# Reshaping a minibinder against corrinoid adenosyltransferase

The target was corrinoid adenosyltransferase from Prevotellaceae.

Target sequence: MKIYTKKGDRGETVLADGTRVSKSDVRIDAYGTLDELNTHIGVLAGQMPQSLREDKEYLGKLQNMLFSLGAYLACCKDSERYIPTDEDLLDLEACIDGMLCLLPSLREFILPSGTPAALQAHVCRTVCRRFERRLVDLSSVGSLHANAIRFANRLSDYLFVLARKLNFIEGVDEKKWQKPCK

Starting binder sequence: GELTAEEMALIEDMLSQLRFMVRYELVKSLQEFEGFAEDMREIAADATEEQKAWLEEELQEIFEAFEEKMAQQ

A model of the two together, with the target as the first chain:
């Protein structure tokens, strides 16, 4: 959903849920959610099994990229150098594709479940989705490089598939959503 | 009446999972897509018309992506 900005001449906007916020609040919220996400990824990295050393190292690279994105959001000088590049996004896509090749097909909605690391990856995923929403909010009240949102979107896909991989390597079945009876 | 915050969060998560499955070509047929879509519509059955319209807009966007993927195959 996009922020409605007809009130932007006072530095305020209206979110899709009708909440009024300032443009500085939207930027502060985006940066704060980014910091929260990066912290959760740090916890995930600490829980990674030794058999996934390469994935753990890549999480470290993602944390560095997130920190750099924070510099962009803070409007640091020459800030575009801090945005994930198209090549960074292709690398992220390649990691997703590589994991998907190893995993069984997904044919049902799943619940967040499984090993502590898989659960933490799902926590990171949901915070990443909230971060993406904050970036969308920010983009509706100001200029934002498209790769910021593309990166957040792809990162949430990466975290989803990583959660599946973390359960898969431990032989933990995915908990499937079971429809309630109406 | 209005969907609860928990019901909205559930639907948003289901949309996210469906979008993922479409993007990575895990949905192989129209029947599968419609099955996923109906699950969300059932949760939203008693929702406001605004919430139902929002859901249909989200589903339409994902359906268009699904059609693009099927056309490439």
């Amino acid at each position: 959903m996009k922020i409605y900005t007809k009130k932007g001449d006072r530095g305020e906007t209206v979110l899709a849920d009708g909440t009024r916020v300032s443009k500085s609040d939207v930027r502060i919220d985006a940066y704060g959610t980014l910091d929260e996400l990066n912290t959760h990824i740090g916890v995930l990295a600490g829980q990674m099994p030794q058999s996934l050393r390469e994935d753990k190292e890549y999480l470290g690279k993602l944390q560095n990229m997130l920190f750099s994105l924070g510099a962009y959001l803070a409007c640091c000088k020459d800030s575009e150098r801090y945005i994930p590049t198209d090549e960074d996004l292709l690398d992220l896509e390649a990691c997703i594709d590589g994991m998907l090749c190893l995993l069984p097909s997904l044919r049902e909605f799943i619940l967040p479940s499984g090993t502590p690391a898989a659960l933490q990856a799902h926590v990171c995923r949901t915070v990443c989705r909230r971060f993406e929403r904050r970036l969308v909010d920010l983009s509706s009240v100001g200029s934002l490089h498209a790769n910021a949102i593309r990166f957040a979107n792809r990162l949430s896909d990466y975290l989803f598939v990583l959660a599946r991989k973390l359960n898969f390597i431990e032989g933990v079945d995915e908990k499937k959503w079971q429809k309630p009876c109406k | 009446g209005e969907l609860t915050a928990e019901e909205m969060a559930l639907i948003e998560d289901m949309l996210s999972q469906l979008r993922f499955m479409v993007r990575y070509e895990l949905v192989k047929s129209l029947q599968e897509f419609e099955g996923f879509a109906e699950d969300m519509r059932e949760i939203a059955a008693d929702a406001t018309e605004e919430q139902k319209a929002w859901l249909e807009e989200e589903l339409q966007e994902i359906f268009e992506a699904f059609e693009e993927k099927m056309a490439q195959q």

All structures and binding effects here were computed, not measured, and may be mistaken.

## The first helix and the loop beyond it

The first mutant changed F to P at binder position 20, and the prediction for binding was strongly unfavorable. From the first helix, F20 had rested against the target's L100, D157, F160 and V161. With proline, the binder could not be placed reliably. Proline probably both emptied that patch and disturbed the helix.

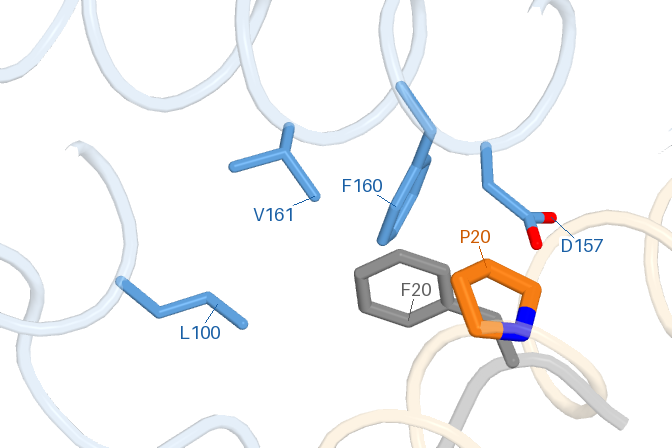
F to P at position 20, with the old side chain gray, the new one orange, and target residues L100, D157, F160 and V161 blue. Only one of the repeated predictions is pictured each time, with dashes for its possible hydrogen bonds; some don't hold up in repeat predictions, and the text doesn't count them.

When L became Q at position 26, binding was predicted to strengthen. This loop leucine had only grazed the target's S105 and L106. Glutamine lay against L106 and hydrogen-bonded to its backbone, and the binder's F20 now reached L106 too. This mutant became the reference, the design on which further changes were made.

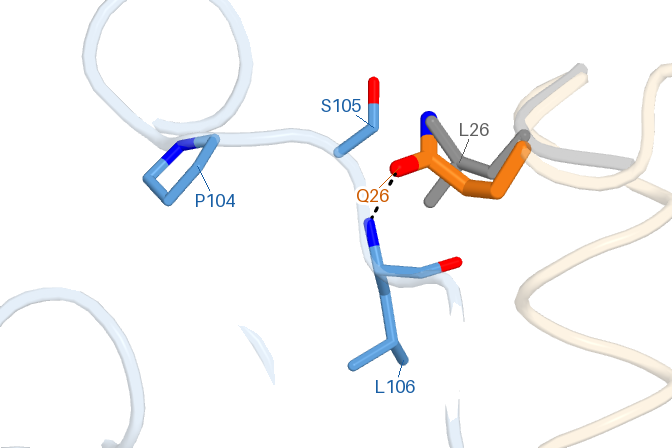
L to Q at position 26, beside target residues P104, S105 and L106.

The next mutant combined S to K at position 16, F to M at 20, R to I at 23 and F to R at 36, and was predicted to lower affinity sharply. K16 traded hydrogen bonds with the target's R125 and R129 for bonds to N153 and S156 and a salt bridge with D157. I23 gave up arginine's bridge to that aspartate, M20 lost the target's L100, L106 and V161, and R36 still lay against its F109. Thinner hydrophobic packing was a plausible cause, though no single change could be blamed.

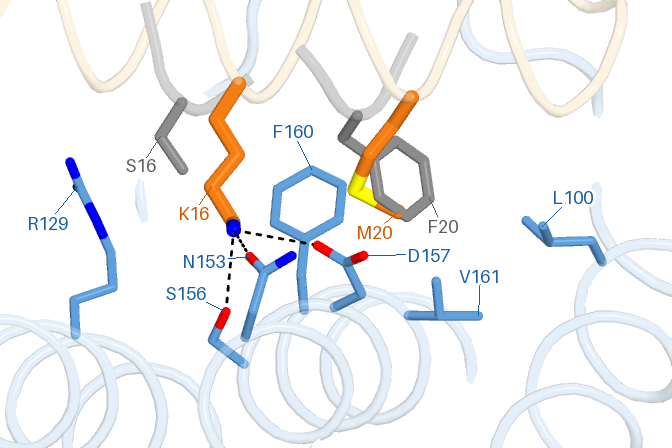
F to M at position 20 and S to K at 16, with target residues including L100, R129, D157 and F160.

Changing Q to L at position 17 and E to Q at 32 left a binder expected to be far less potent than the reference. Leucine still met the target's F109 and F160, but could not make glutamine's hydrogen bond to the I110 backbone. Neutral Q32 lost the salt bridge to the target's R107, and the binder's D13 lost its bridge to R125. Together, these polar links appeared to matter.

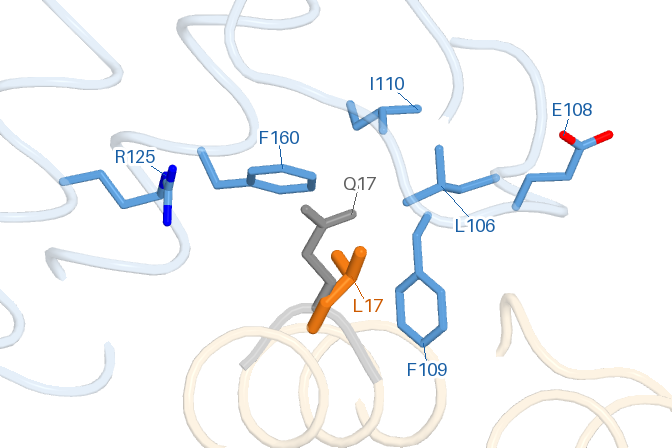
Q to L at position 17, near target residues F109, I110 and F160.

## Across the two binding helices

For D to L at position 39, the prediction was essentially no effect. In the second helix, aspartate had touched the target's W177 and paired with K179. Leucine touched both and added F109, so nonpolar contact may have offset the lost salt bridge. The reference kept D39.

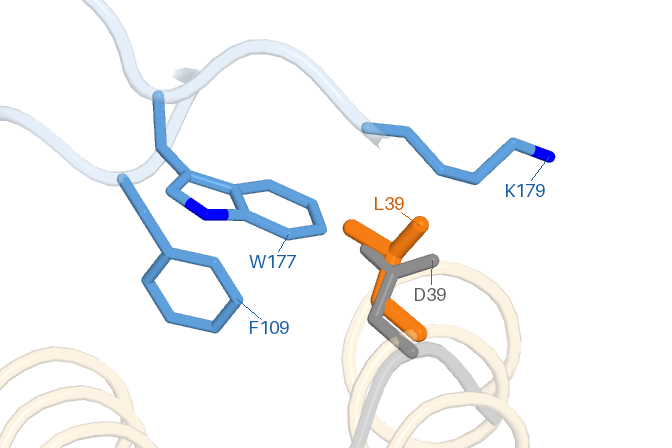
D to L at position 39, with target residues F109, W177 and K179.

When D to L at position 13, L to Q at 18, R to H at 23 and E to D at 32 were applied together, modelled binding weakened greatly. The binder's D13, R23 and E32 had formed salt bridges with the target's R125, D157 and R107, respectively, while L18 had just brushed F109. No dependable bound arrangement emerged, so disrupted charge pairing remained only a possible explanation.

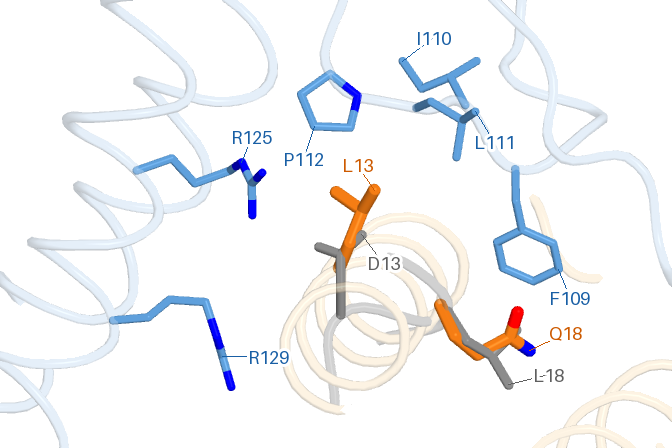
D to L at position 13 and L to Q at 18, with target residues including F109, R125 and R129.

The mutant with Q to M at position 26 was predicted to preserve affinity. Methionine lay along the target's S105 and L106 without the backbone hydrogen bond, and the binder's F20 slipped away from L100 and L106. That bond alone therefore seemed not to explain glutamine's advantage over leucine; a longer, more flexible side chain may have counted. Q26 stayed.

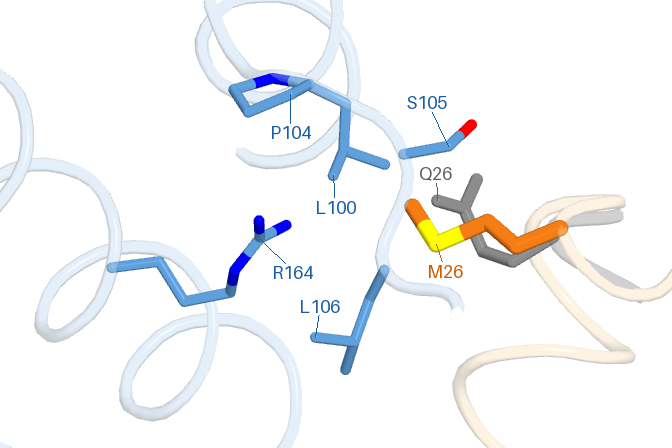
Q to M at position 26, near target residues P104, S105 and L106.

## Around the target's F109 and W177

Changing L to E at position 10 and E to D at 42 made the binder more potent than the reference in the predictions. L10 had made no lasting contact, whereas glutamate hydrogen-bonded to the target's W177. The shorter D42 kept the salt bridge to the target's K179 and also nestled against it. Either change could have helped, and both entered the new reference.

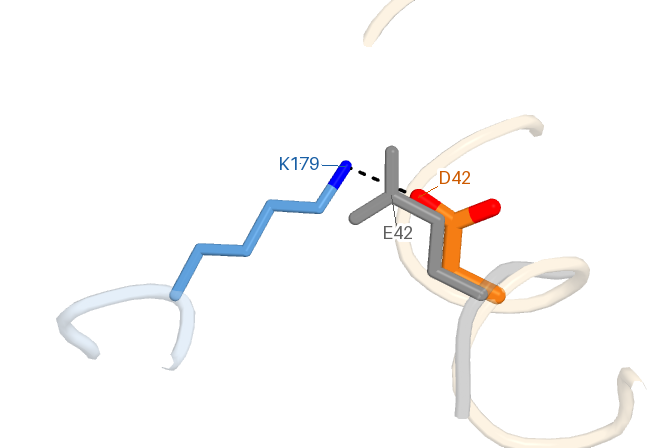
E to D at position 42, beside target residue K179.

F to L at position 36 had no appreciable computed effect. Phenylalanine had spanned the target's R107, E108 and F109. Leucine held only F109, but the binder's M21 picked up E108. The ring seemed dispensable, although the reference retained it.

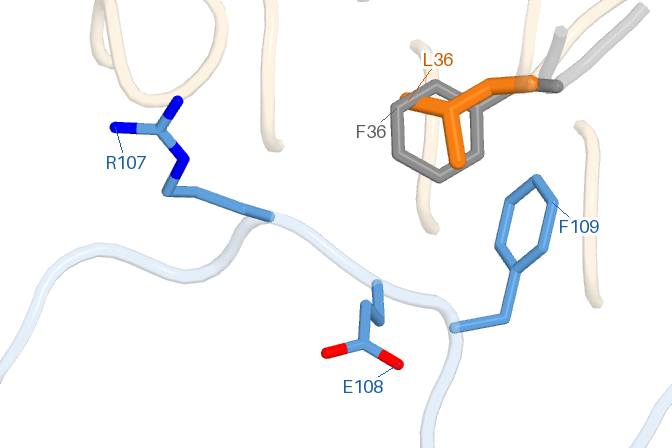
F to L at position 36, with target residues R107, E108 and F109.

When D to L at position 39 was paired with M to I at 40, predicted binding held about steady. L39 exchanged the salt bridge to the target's K179 for contact with F109. The binder's I40 settled against F109, which methionine had scarcely reached, and its I43 met the target's W177. The extra packing brought no clear gain, and neither change was kept.

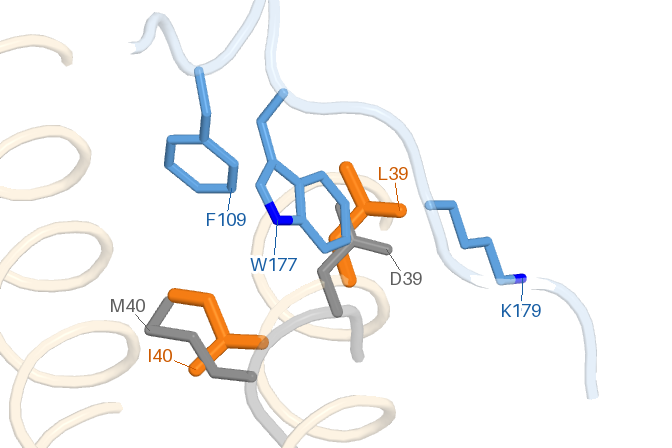
D to L at position 39 and M to I at 40, with target residues F109, W177 and K179.

Q to M at position 26, now tried on the updated reference, was again predicted to preserve affinity. Contact with the target's S105 and L106 survived, while the backbone hydrogen bond disappeared and the binder's F20 again lost L100 and L106. The reference was unchanged.

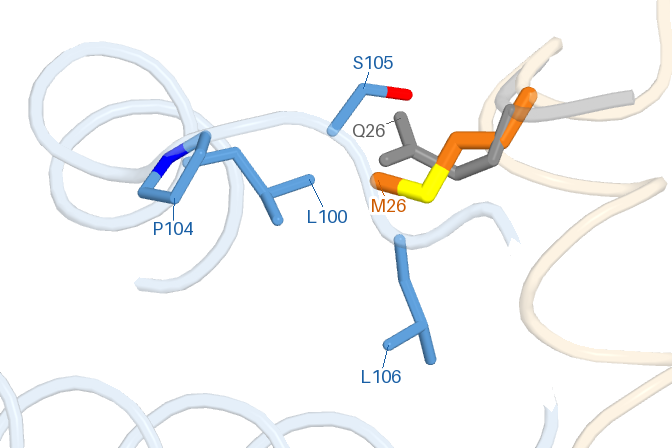
Q to M at position 26, with target residues L100, P104, S105 and L106.

M to W at position 14 gave a binder expected to be less potent than the reference. Both side chains sat against the target's F109 and W177. The binder's M40 and I43 gained packing and D42 gained a salt bridge to the target's K182, but E10 lost its hydrogen bond to W177. The bulky ring may have unsettled this corner, though the contacts gave no clear answer.

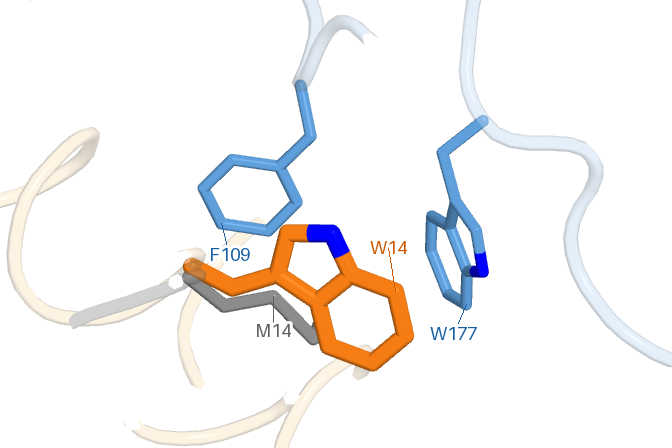
M to W at position 14, with target residues F109 and W177.

For E to K at position 12, M to F at 14, D to E at 39 and D to S at 42, the joint prediction was unfavorable. Position 12 lost a backbone hydrogen bond with the target's R129, and positions 39 and 42 lost their salt bridges to K179. F14 kept methionine's partners, but the binder's E10 again let go of W177. This fitted a cost for aromatic bulk at position 14, although the lost salt bridges could equally have been responsible.

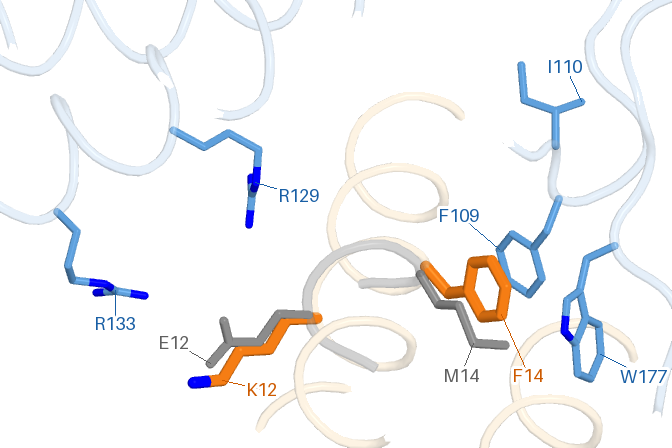
M to F at position 14 and E to K at 12, with target residues including F109, R129 and W177.

## The target's helices and neighboring loops

When M to N at position 21 and Y to K at 24 were applied, binding was predicted to weaken. Small, polar asparagine lost methionine's hold on the target's L106 and F109. Lysine formed salt bridges with the target's E93 and D97, but surrendered tyrosine's contact with I96 and hydrogen bond to D157. The binder's Q26 also detached from L106. The new charge pairs apparently did not repay those losses.

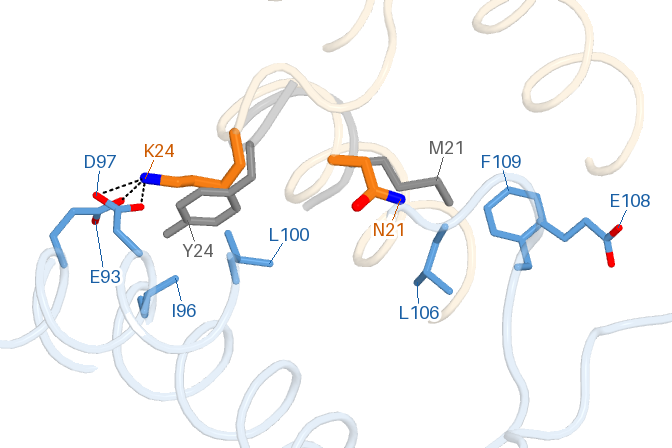
Y to K at position 24 and M to N at 21, with target residues including E93, D97, L106 and F109.

A mutant carrying D to E at position 13, F to L at 36, D to L at 39 and F to Y at 63 was predicted to enhance affinity. The longer E13 bridged to the target's R129 as well as R125. Both leucines leaned on the target's F109, while Y63, in the third helix, made no stable contact. The binder's E10 and E12 lost their hydrogen bonds to the target, so neither bond seemed essential. Each leucine had been neutral alone, which made E13 a plausible contributor, but it was never tested separately. All four changes joined the reference.

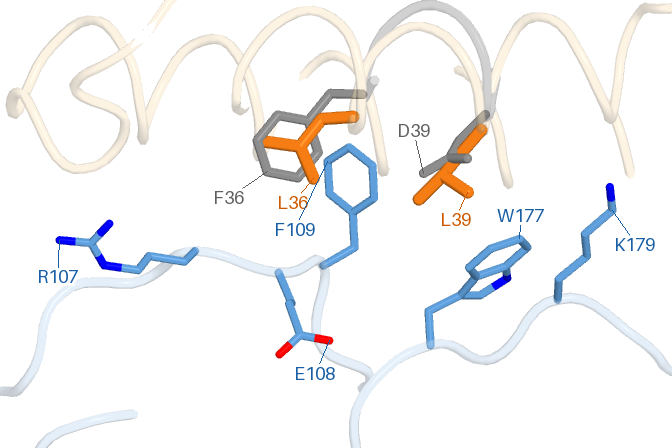
F to L at position 36 and D to L at 39, with target residues R107, E108, F109, W177 and K179.

M to I at position 40 left the binder about as potent as the reference in the predictions. Methionine by now rested on the target's F109, and isoleucine simply did the same. M40 stayed.

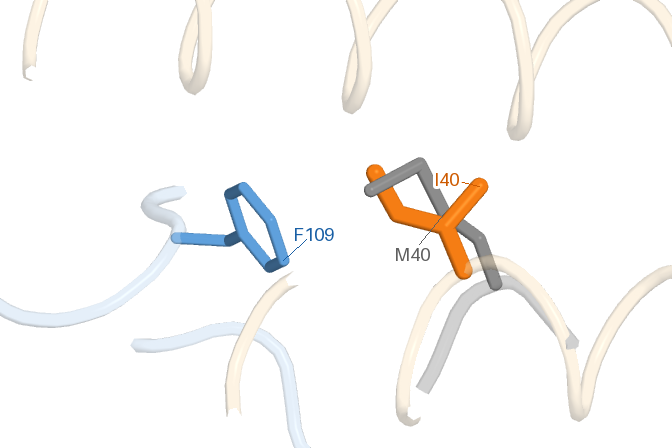
M to I at position 40, beside target residue F109.

## The whole interface

The best design carried L to E at position 10, D to E at 13, L to Q at 26, F to L at 36, D to L at 39, E to D at 42 and F to Y at 63. Its interface was modelled with confidence, and it was predicted to bind far better than the starting design.

Final binder sequence: GELTAEEMAEIEEMLSQLRFMVRYEQVKSLQEFEGLAELMRDIAADATEEQKAWLEEELQEIYEAFEEKMAQQ

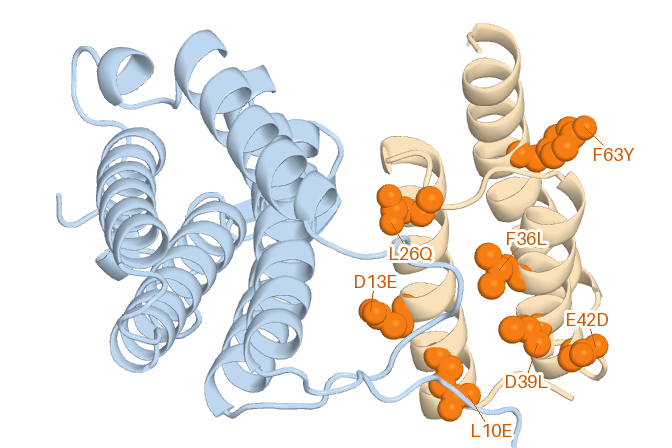
The final complex, with the target pale blue, the binder pale orange, and side chains that differ from the start as orange spheres.

So what did this target want? The predictions favored a hydrophobic center, with the binder's M14, L18, M21, L36, L39, M40 and I43 covering the target's F109 and W177, and its aromatic F20 and Y24 against the target's helices. Position 36 accepted phenylalanine or leucine, 39 aspartate or leucine, and 40 methionine or isoleucine.

Around that center, the favored designs placed acids at binder positions 13, 32 and 42, facing the target's R125 and R129, R107, and K179, respectively. They also kept S16 near the target's R125 and R129, R23 opposite its D157, Q17 bonded to its I110 backbone, and a long, flexible side chain at 26. Much of this support came from combined changes.

The predictions argued against proline at position 20 and tryptophan at 14. More tentatively, they argued against removing several polar links at once, or trading the packing at 21 and 24 for new salt bridges.